# Nanobody mutations against a Fis family transcriptional regulator from Oceanospirillales

Target sequence: MNKVTAKFDSRVCKALATATEKANAISGFSHFSHQADWSNFPNSLMVSCHFQDAAQSVDSLLLEEKMAKLLQANLLKQGIKFKDIRKNIKLVTQP

Starting nanobody, numbered sequentially along the chain: EVQLVESGGGLVQAGGSLRLSCAASGRTFGLTPMGWFRQAPGKERTFVARIEWNSGNTYYADSVKGRFTISRDNAKNTVYLQMNSLKPEDTAIYYCAARIFYDSTTWSVYWGQGTQVTVSS

Structure prediction before any mutation:
Amino acid sequence: MNKVTAKFDSRVCKALATATEKANAISGFSHFSHQADWSNFPNSLMVSCHFQDAAQSVDSLLLEEKMAKLLQANLLKQGIKFKDIRKNIKLVTQP
Amino acid sequence: EVQLVESGGGLVQAGGSLRLSCAASGRTFGLTPMGWFRQAPGKERTFVARIEWNSGNTYYADSVKGRFTISRDNAKNTVYLQMNSLKPEDTAIYYCAARIFYDSTTWSVYWGQGTQVTVSS
Repeated sequence: MNKVTAKFDSRVCKALATATEKANAISGFSHFSHQADWSNFPNSLMVSCHFQDAAQSVDSLLLEEKMAKLLQANLLKQGIKFKDIRKNIKLVTQP
Repeated sequence: EVQLVESGGGLVQAGGSLRLSCAASGRTFGLTPMGWFRQAPGKERTFVARIEWNSGNTYYADSVKGRFTISRDNAKNTVYLQMNSLKPEDTAIYYCAARIFYDSTTWSVYWGQGTQVTVSS
């Protein structure tokens, strides 16, 4: 990984670390992970939000919006902005 | 790709009934829960009802309990909201939402475009 792509990855890691501070208050939240084609950054960035439980509450239907707002705010602090961040996130629940 | 399509909205007089439908199309690993939200003019979207796939359990906002019934046709991947004893306060755009699994662990939430329900006095 060259120095330019390492900088992109470092900025994402910093945003996710900060987002984790608030995300830890969400029941069942475990961690973030991410992947990207750095030659097509930031459009290719995909952030996975990992949860330990497969909740079927009303909170699960609103959870994506909550995560999207949290991630959008922290990625923006690192200069990373999306028109529709929901295309750059997904939620993962452990069995 | 998965799409949610609501239908059944319209204009009805107070005390009347409507039945909303939300059909999910496209390939999915599963859809649970599915539910209804509504948004009145100038207000935030609020929870109305939801139904869980495996258990069949239903949940309702206090404001609609006893008047609205959510049900699901598993074979058609469709949920229904039977709305009885409608009040002017029920006037809103009604949105269907579903948690859509792409595999056994990965999911997103999809929203329909909404269907207008207007209850006149």

All structures and binding effects described here were inferred by computation, not observed in experiments.

## p.Arg99Ser/p.Thr105Ile

Predicted binding was greatly reduced by p.Arg99Ser/p.Thr105Ile, both in CDR3 of the starting nanobody, which served as the parent. Arg99 had rested against target Ser60, while Thr105 had touched target Thr93 and Pro95 and shared a backbone hydrogen bond with Thr93. The candidate could not be placed reliably on the target. Serine may have lacked arginine's reach, although the two mutations were not separated.

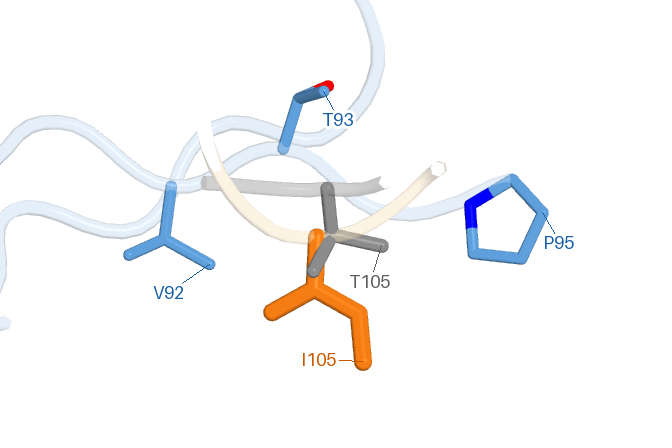
The p.Thr105Ile site beside target Val92, Thr93 and Pro95, with the old side chain in gray, the new one in orange and target residues in blue. Dashes in these pictures mark polar contacts in a single prediction; some don't hold up in repeat predictions, and the text doesn't count them.

## p.Trp107Phe/p.Val109His

The CDR3 candidate p.Trp107Phe/p.Val109His strongly underperformed in silico. In the parent, Trp107 lay against target Leu63 and Leu91, paired with the Leu91 backbone and hydrogen-bonded to Thr93. Val109 contacted target Leu61 and Glu64. Phenylalanine lacks the indole NH, and histidine is larger and more polar than valine, so either could explain why no credible complex emerged.

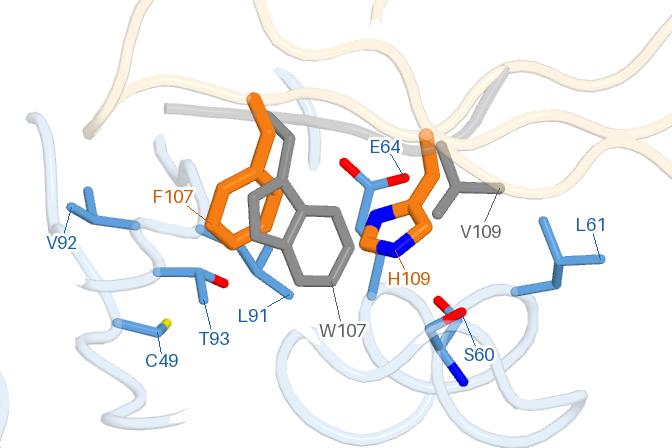
The p.Trp107Phe/p.Val109His candidate overlaid on the parent's pose, near target Leu61, Glu64, Leu91 and Thr93.

## p.Leu31Arg/p.Ser108Arg

With p.Leu31Arg/p.Ser108Arg, predicted binding was improved, and this candidate became the parent. CDR1 position 31 made no consistent contact before or after. In CDR3, Ser108 had only grazed target Glu64, whereas Arg108 lay along it, formed a salt bridge with it and hydrogen-bonded to the backbone of target Arg86 and Ile89. These bonds probably outweighed the nearby positive charge of Arg86, although Arg108 was not tested alone. Elsewhere, binder Arg50 gained contact with target Leu61 as binder Pro33 lost it, and the Val109 backbone bonded to target Arg86.

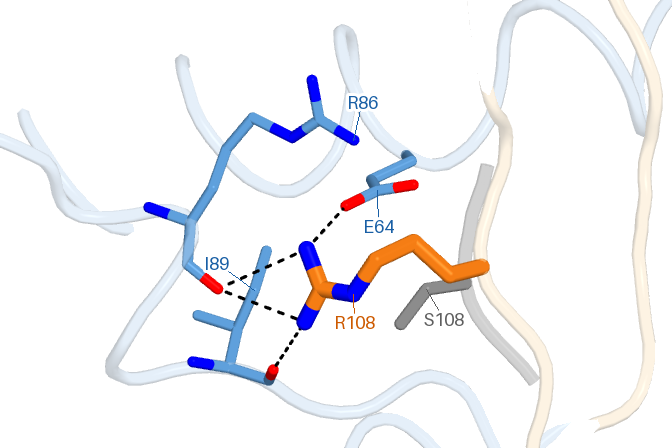
The p.Ser108Arg site with target Glu64, Arg86 and Ile89.

## p.Arg99Lys/p.Val109Ala

The CDR3 pair p.Arg99Lys/p.Val109Ala sharply reduced predicted binding and left the binding mode uncertain. In the new parent, Arg99 hydrogen-bonded to target Thr93 and the Ala54 backbone while touching Ala55 and Ser60. Lysine keeps the charge but is less able to bridge several acceptors. Alanine, for its part, may have been too small to reproduce the fit of Val109 against target Leu61 and Glu64.

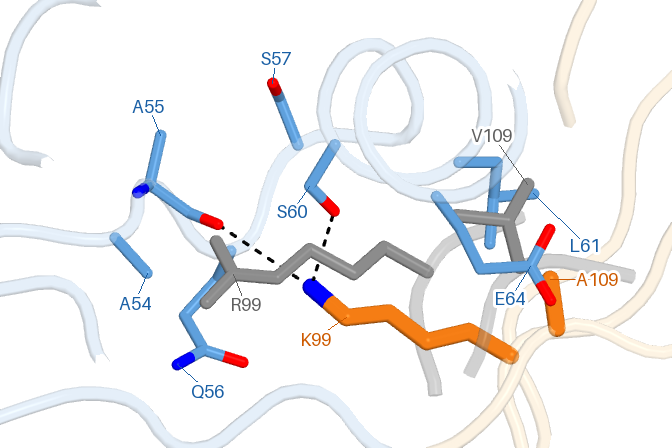
The p.Arg99Lys/p.Val109Ala sites near target Ala54, Ser60, Leu61 and Glu64.

## p.Trp107Phe/p.Arg108Lys

Combining p.Trp107Phe/p.Arg108Lys in CDR3 gave a candidate that underperformed by a wide margin in silico, with no dependable pose. Both mutations preserved the general character of the side chain. However, phenylalanine cannot donate a side-chain hydrogen bond to target Thr93, and lysine might struggle to engage target Glu64 and the Arg86 and Ile89 backbone at once.

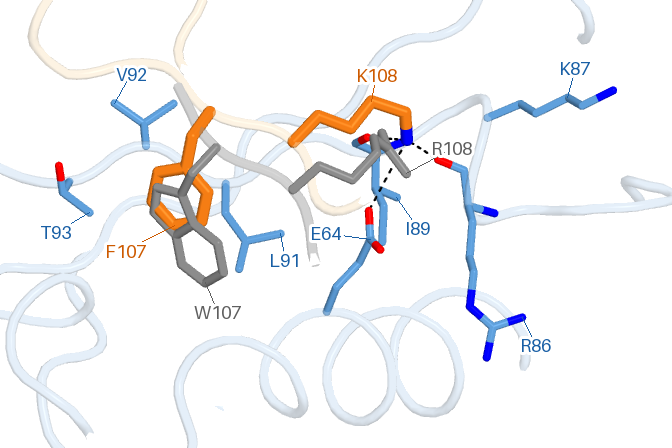
The p.Trp107Phe/p.Arg108Lys sites with target Glu64, Arg86, Ile89, Leu91 and Thr93.

## p.Gly35Leu/p.Arg108Tyr

Predicted binding fell steeply with p.Gly35Leu/p.Arg108Tyr, and the complex was not modelled convincingly. CDR1 Gly35 had made only marginal contact with target Leu61, and a leucine there may have crowded the interface or the nanobody itself. Tyrosine at 108 removed the charge that had paired with target Glu64.

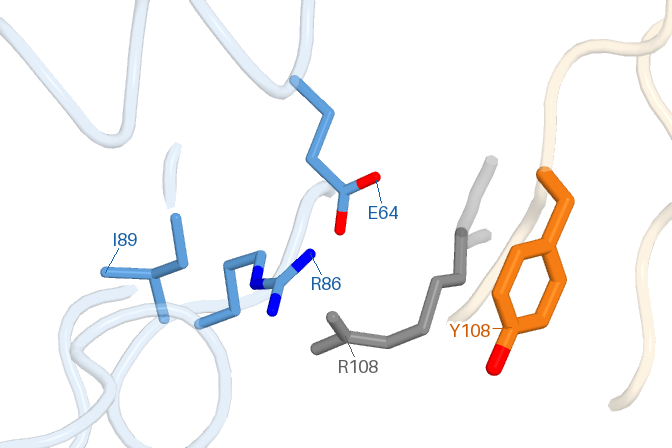
The p.Arg108Tyr site beside target Glu64, Arg86 and Ile89.

## p.Arg50Lys/p.Ala97Ile

The p.Arg50Lys/p.Ala97Ile candidate markedly underperformed the parent in silico. CDR2 Arg50 had hydrogen-bonded to the backbone of target Gln56 and stretched across Gln56, Ser57, Val58 and Leu61. CDR3 Ala97 had just brushed target Leu61. No reliable arrangement was found, perhaps because lysine lacks the broad guanidinium group or because isoleucine needed more room than was available.

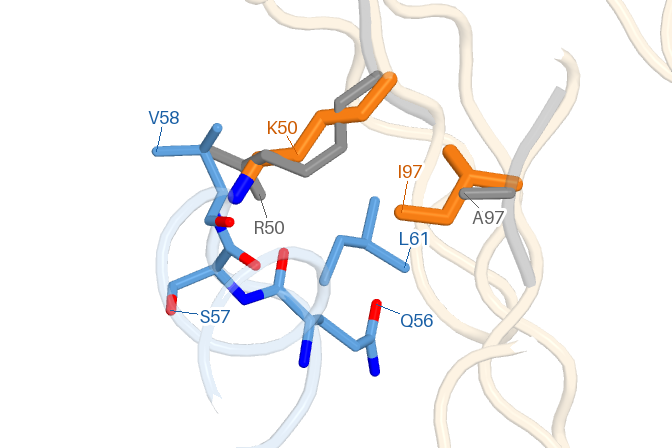
The p.Arg50Lys/p.Ala97Ile candidate superimposed on the parent's pose, with target Gln56, Ser57, Val58 and Leu61.

## p.Asn54Ser/p.Trp107Tyr

For p.Asn54Ser/p.Trp107Tyr, predicted binding was greatly reduced and the pose was unresolved. CDR2 Asn54 had hydrogen-bonded to target Gln56. Tyrosine at 107 can donate a hydrogen bond, but from a different position than tryptophan, and offers less surface to target Leu63 and Leu91. Together with the phenylalanine candidates, this suggested that an aromatic ring alone was insufficient.

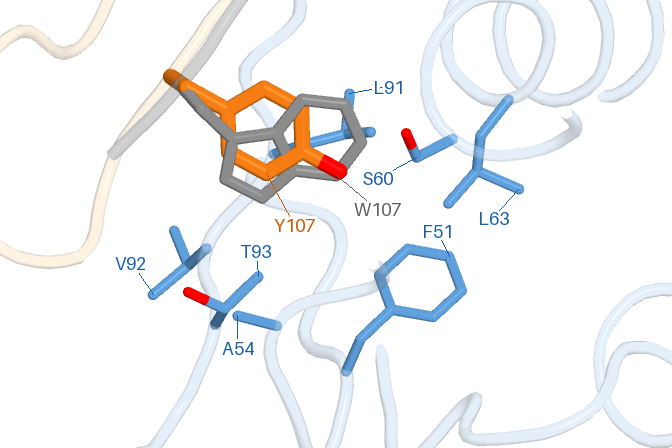
The p.Trp107Tyr site among target Phe51, Leu63, Leu91 and Thr93.

## p.Trp53His/p.Arg99Tyr

A large reduction in predicted binding followed p.Trp53His/p.Arg99Tyr, for which no trustworthy pose was obtained. CDR2 Trp53 had leaned on target Gln56 and bonded to it through its own backbone, and histidine provides a smaller ring. Tyrosine at 99 was unlikely to reproduce arginine's bonds to target Ala54 and Thr93. Either change could have been responsible.

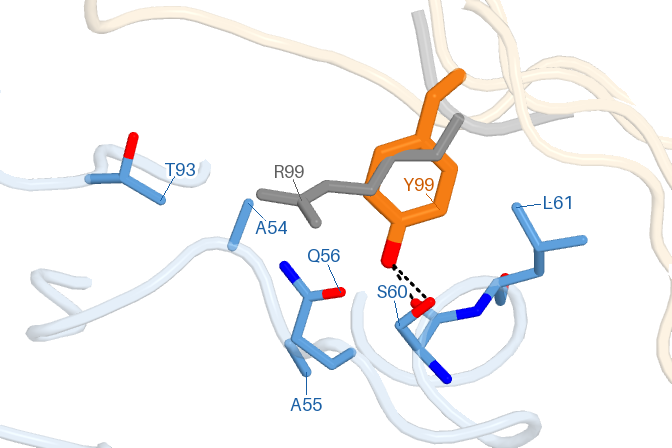
The p.Arg99Tyr site near target Ala54, Ala55, Ser60 and Thr93.

## p.Gly35Gln/p.Arg50Asp

In silico, p.Gly35Gln/p.Arg50Asp underperformed severely, without a well-defined complex. Glutamine added polar bulk where Gly35 had been at the edge of contact with target Leu61. Aspartate shortened position 50 and reversed its charge, probably forfeiting both the bond to the target Gln56 backbone and the contacts with Val58 and Leu61.

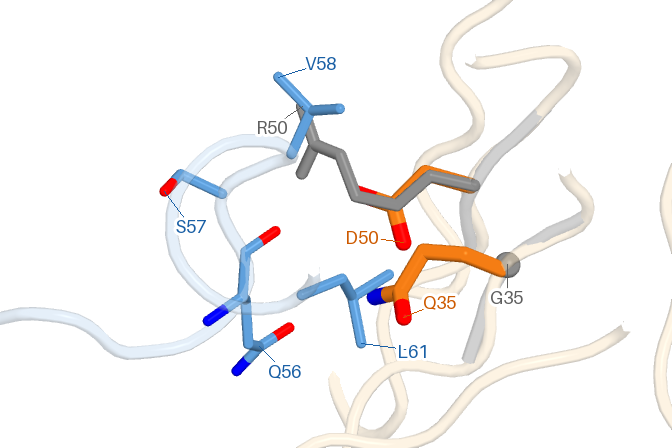
The p.Gly35Gln/p.Arg50Asp candidate laid over the parent's pose, beside target Gln56, Val58 and Leu61.

## p.Ala98Val/p.Arg108Tyr

The CDR3 mutations p.Ala98Val/p.Arg108Tyr substantially reduced predicted binding, and the nanobody's placement was again doubtful. Ala98 had only skimmed target Leu61, so the effect of a branched side chain there was unclear. The recurrence of this outcome with Tyr108 was consistent with a need for arginine opposite target Glu64.

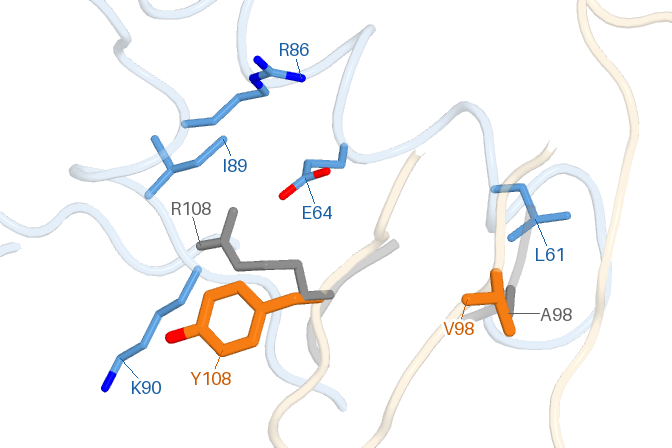
The p.Ala98Val/p.Arg108Tyr sites with target Leu61, Glu64, Arg86 and Ile89.

## p.Asn54Lys/p.Thr105Glu

Predicted binding was essentially unchanged by p.Asn54Lys/p.Thr105Glu, and the parent was retained. Lys54 lost the hydrogen bond from Asn54 to target Gln56 and found no lasting replacement. Glu105 no longer packed against target Thr93 but kept the backbone hydrogen bond with it. Both positions therefore appeared tolerant, which shifted suspicion for the earlier losses toward p.Trp107Tyr and p.Arg99Ser.

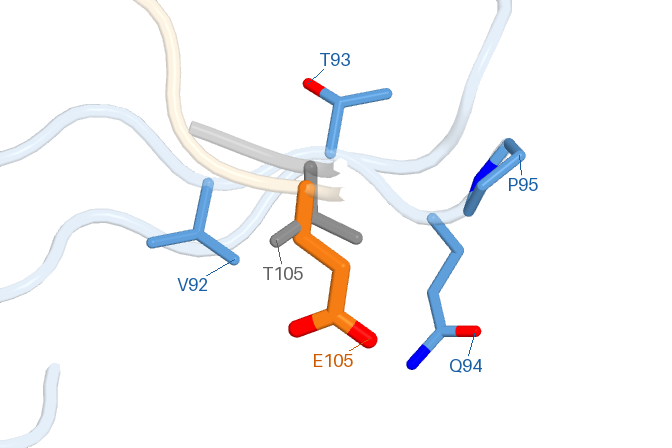
The p.Thr105Glu site alongside target Val92, Thr93, Gln94 and Pro95.

## p.Gly35Arg/p.Val109Met

The candidate carrying p.Gly35Arg/p.Val109Met heavily underperformed in silico and could not be positioned with confidence. Arginine introduced a long, charged side chain near target Leu61. Methionine kept position 109 hydrophobic but replaced the compact branch that had fitted against target Leu61 and Glu64. Poor steric fit at either site was plausible.

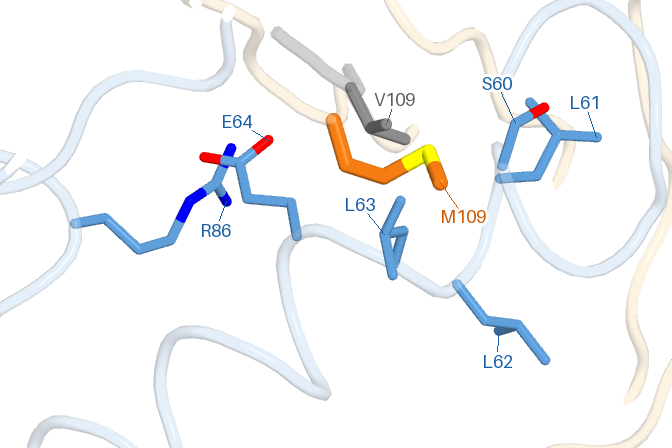
The p.Val109Met site overlaid on the parent's pose, near target Leu61, Glu64 and Arg86.

## p.Pro33Asp/p.Asn54Arg

The p.Pro33Asp/p.Asn54Arg candidate outperformed the parent in silico and replaced it. In CDR1, Pro33 had rested on target Gln56, whereas Asp33 hydrogen-bonded to target Ser60, whose hydroxyl suits a carboxylate. Arg54 gave up the bond to target Gln56 and had no persistent partner. Binder Phe101 gained contact with target Thr93, while the Val109 backbone lost its bond to target Arg86. The Asp33 bond was a likely contributor, but neither mutation was isolated.

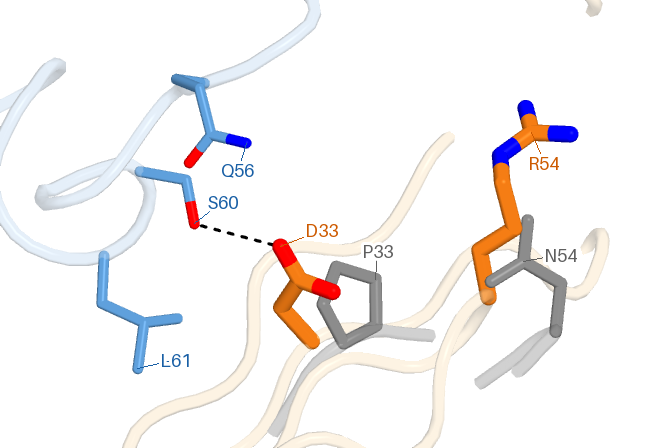
The p.Pro33Asp/p.Asn54Arg sites with target Gln56, Ser60 and Leu61.

## p.Arg31Ser/p.Trp107Leu

Against this parent, p.Arg31Ser/p.Trp107Leu greatly reduced predicted binding and yielded no convincing pose. Arg31 had no regular target contact, but Trp107 now touched target Phe51 as well as Leu63 and Leu91. Leucine lacks both the broad ring and the donor for target Thr93, making it the likelier cause.

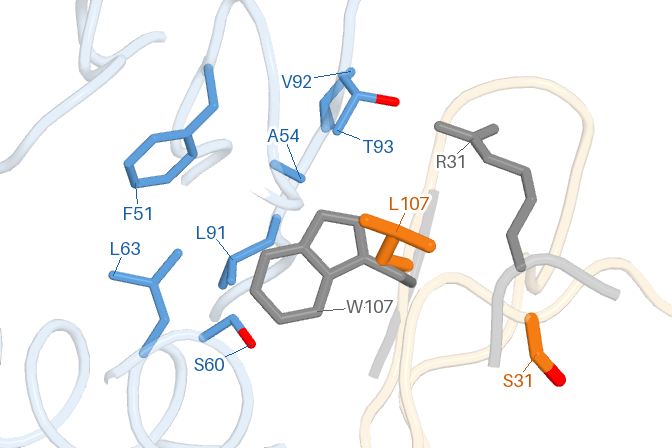
The p.Arg31Ser/p.Trp107Leu candidate in close-up, with target Phe51, Leu63, Leu91 and Thr93.

## p.Thr105Val/p.Val109Thr

With p.Thr105Val/p.Val109Thr, predicted binding was sharply reduced and the pose became unreliable. These CDR3 mutations roughly preserved shape while exchanging polarity. Position 105, which had touched target Thr93 and Gln94, lost a hydroxyl. Position 109 gained one beside target Leu61 and Glu64, where partial burial of a polar group may have been costly.

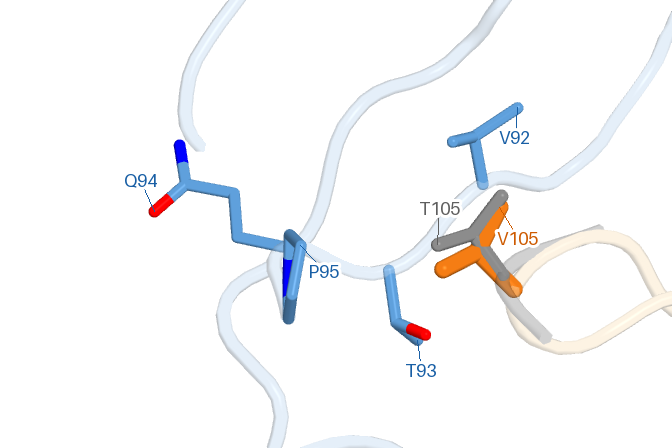
The p.Thr105Val site near target Val92, Thr93, Gln94 and Pro95.

## p.Asn57Ser/p.Thr105Val

Predicted binding was improved by p.Asn57Ser/p.Thr105Val, and both mutations were kept. CDR2 position 57 had no stable target contact with either side chain. Val105 preserved the backbone bond with target Thr93 and the contacts with Thr93 and Gln94, and added packing against Val92. This hydrophobic contact may explain the gain, though a contribution from Ser57 was not excluded. The tolerance of Val105 also implicated p.Val109Thr in the preceding loss.

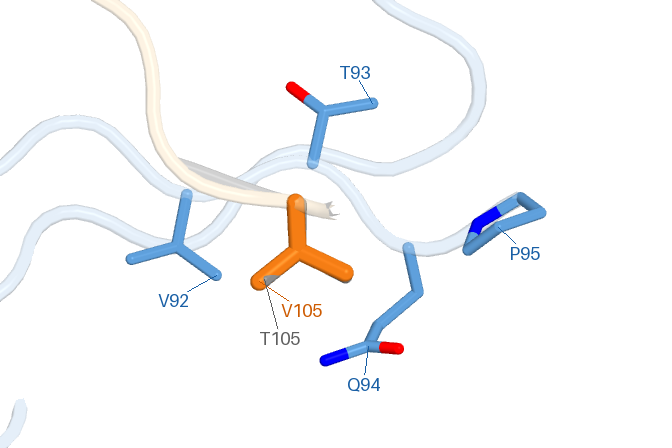
The p.Thr105Val site in this candidate, with target Val92, Thr93, Gln94 and Pro95.

## Final design and interface preferences

The best design carried p.Leu31Arg/p.Pro33Asp/p.Asn54Arg/p.Asn57Ser/p.Thr105Val/p.Ser108Arg. It far outperformed the starting nanobody in silico, and its interface was predicted with confidence.

Final sequence: EVQLVESGGGLVQAGGSLRLSCAASGRTFGRTDMGWFRQAPGKERTFVARIEWRSGSTYYADSVKGRFTISRDNAKNTVYLQMNSLKPEDTAIYYCAARIFYDSVTWRVYWGQGTQVTVSS

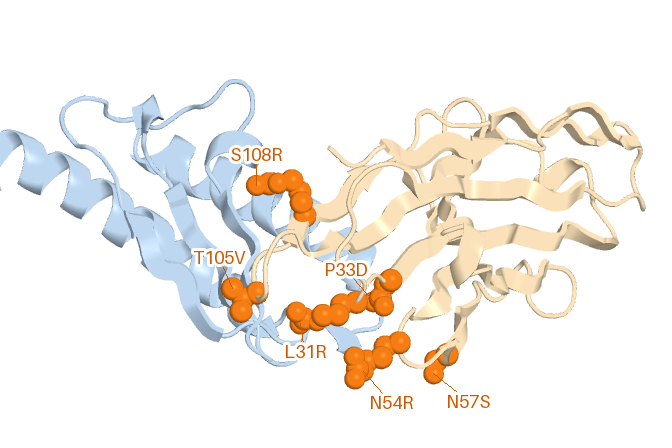
The whole final complex, with the target in pale blue, the nanobody in pale orange and side chains that differ from the start as orange spheres.

The predictions favored a CDR3 that paired through its backbone with the target strand at Leu91 and Thr93. Along this loop, they favored a small hydrophobe at 105 beside target Val92, tryptophan at 107 against target Phe51, Leu63 and Leu91, arginine at 108 for target Glu64 and nearby backbone carbonyls, and valine at 109 against target Leu61. Binder Arg99 bonded to the target Ala54 backbone, and Phe101 covered target Thr93.

Outside CDR3, the favored design placed Asp33 at target Ser60 and Arg50 across target Val58 and Leu61. Framework Phe37 packed against the helical target residues Leu61 and Leu62, and framework Arg45 formed a salt bridge with target Glu65. Binder positions 31, 54 and 57 needed no steady contact.

The predictions disfavored replacing binder Arg50, Arg99, Trp107, Arg108 or Val109, even conservatively, and adding bulk at Gly35, Ala97 or Ala98. Because all mutations came in pairs, these preferences remained inferences, best supported at repeatedly varied sites such as 99, 107 and 109.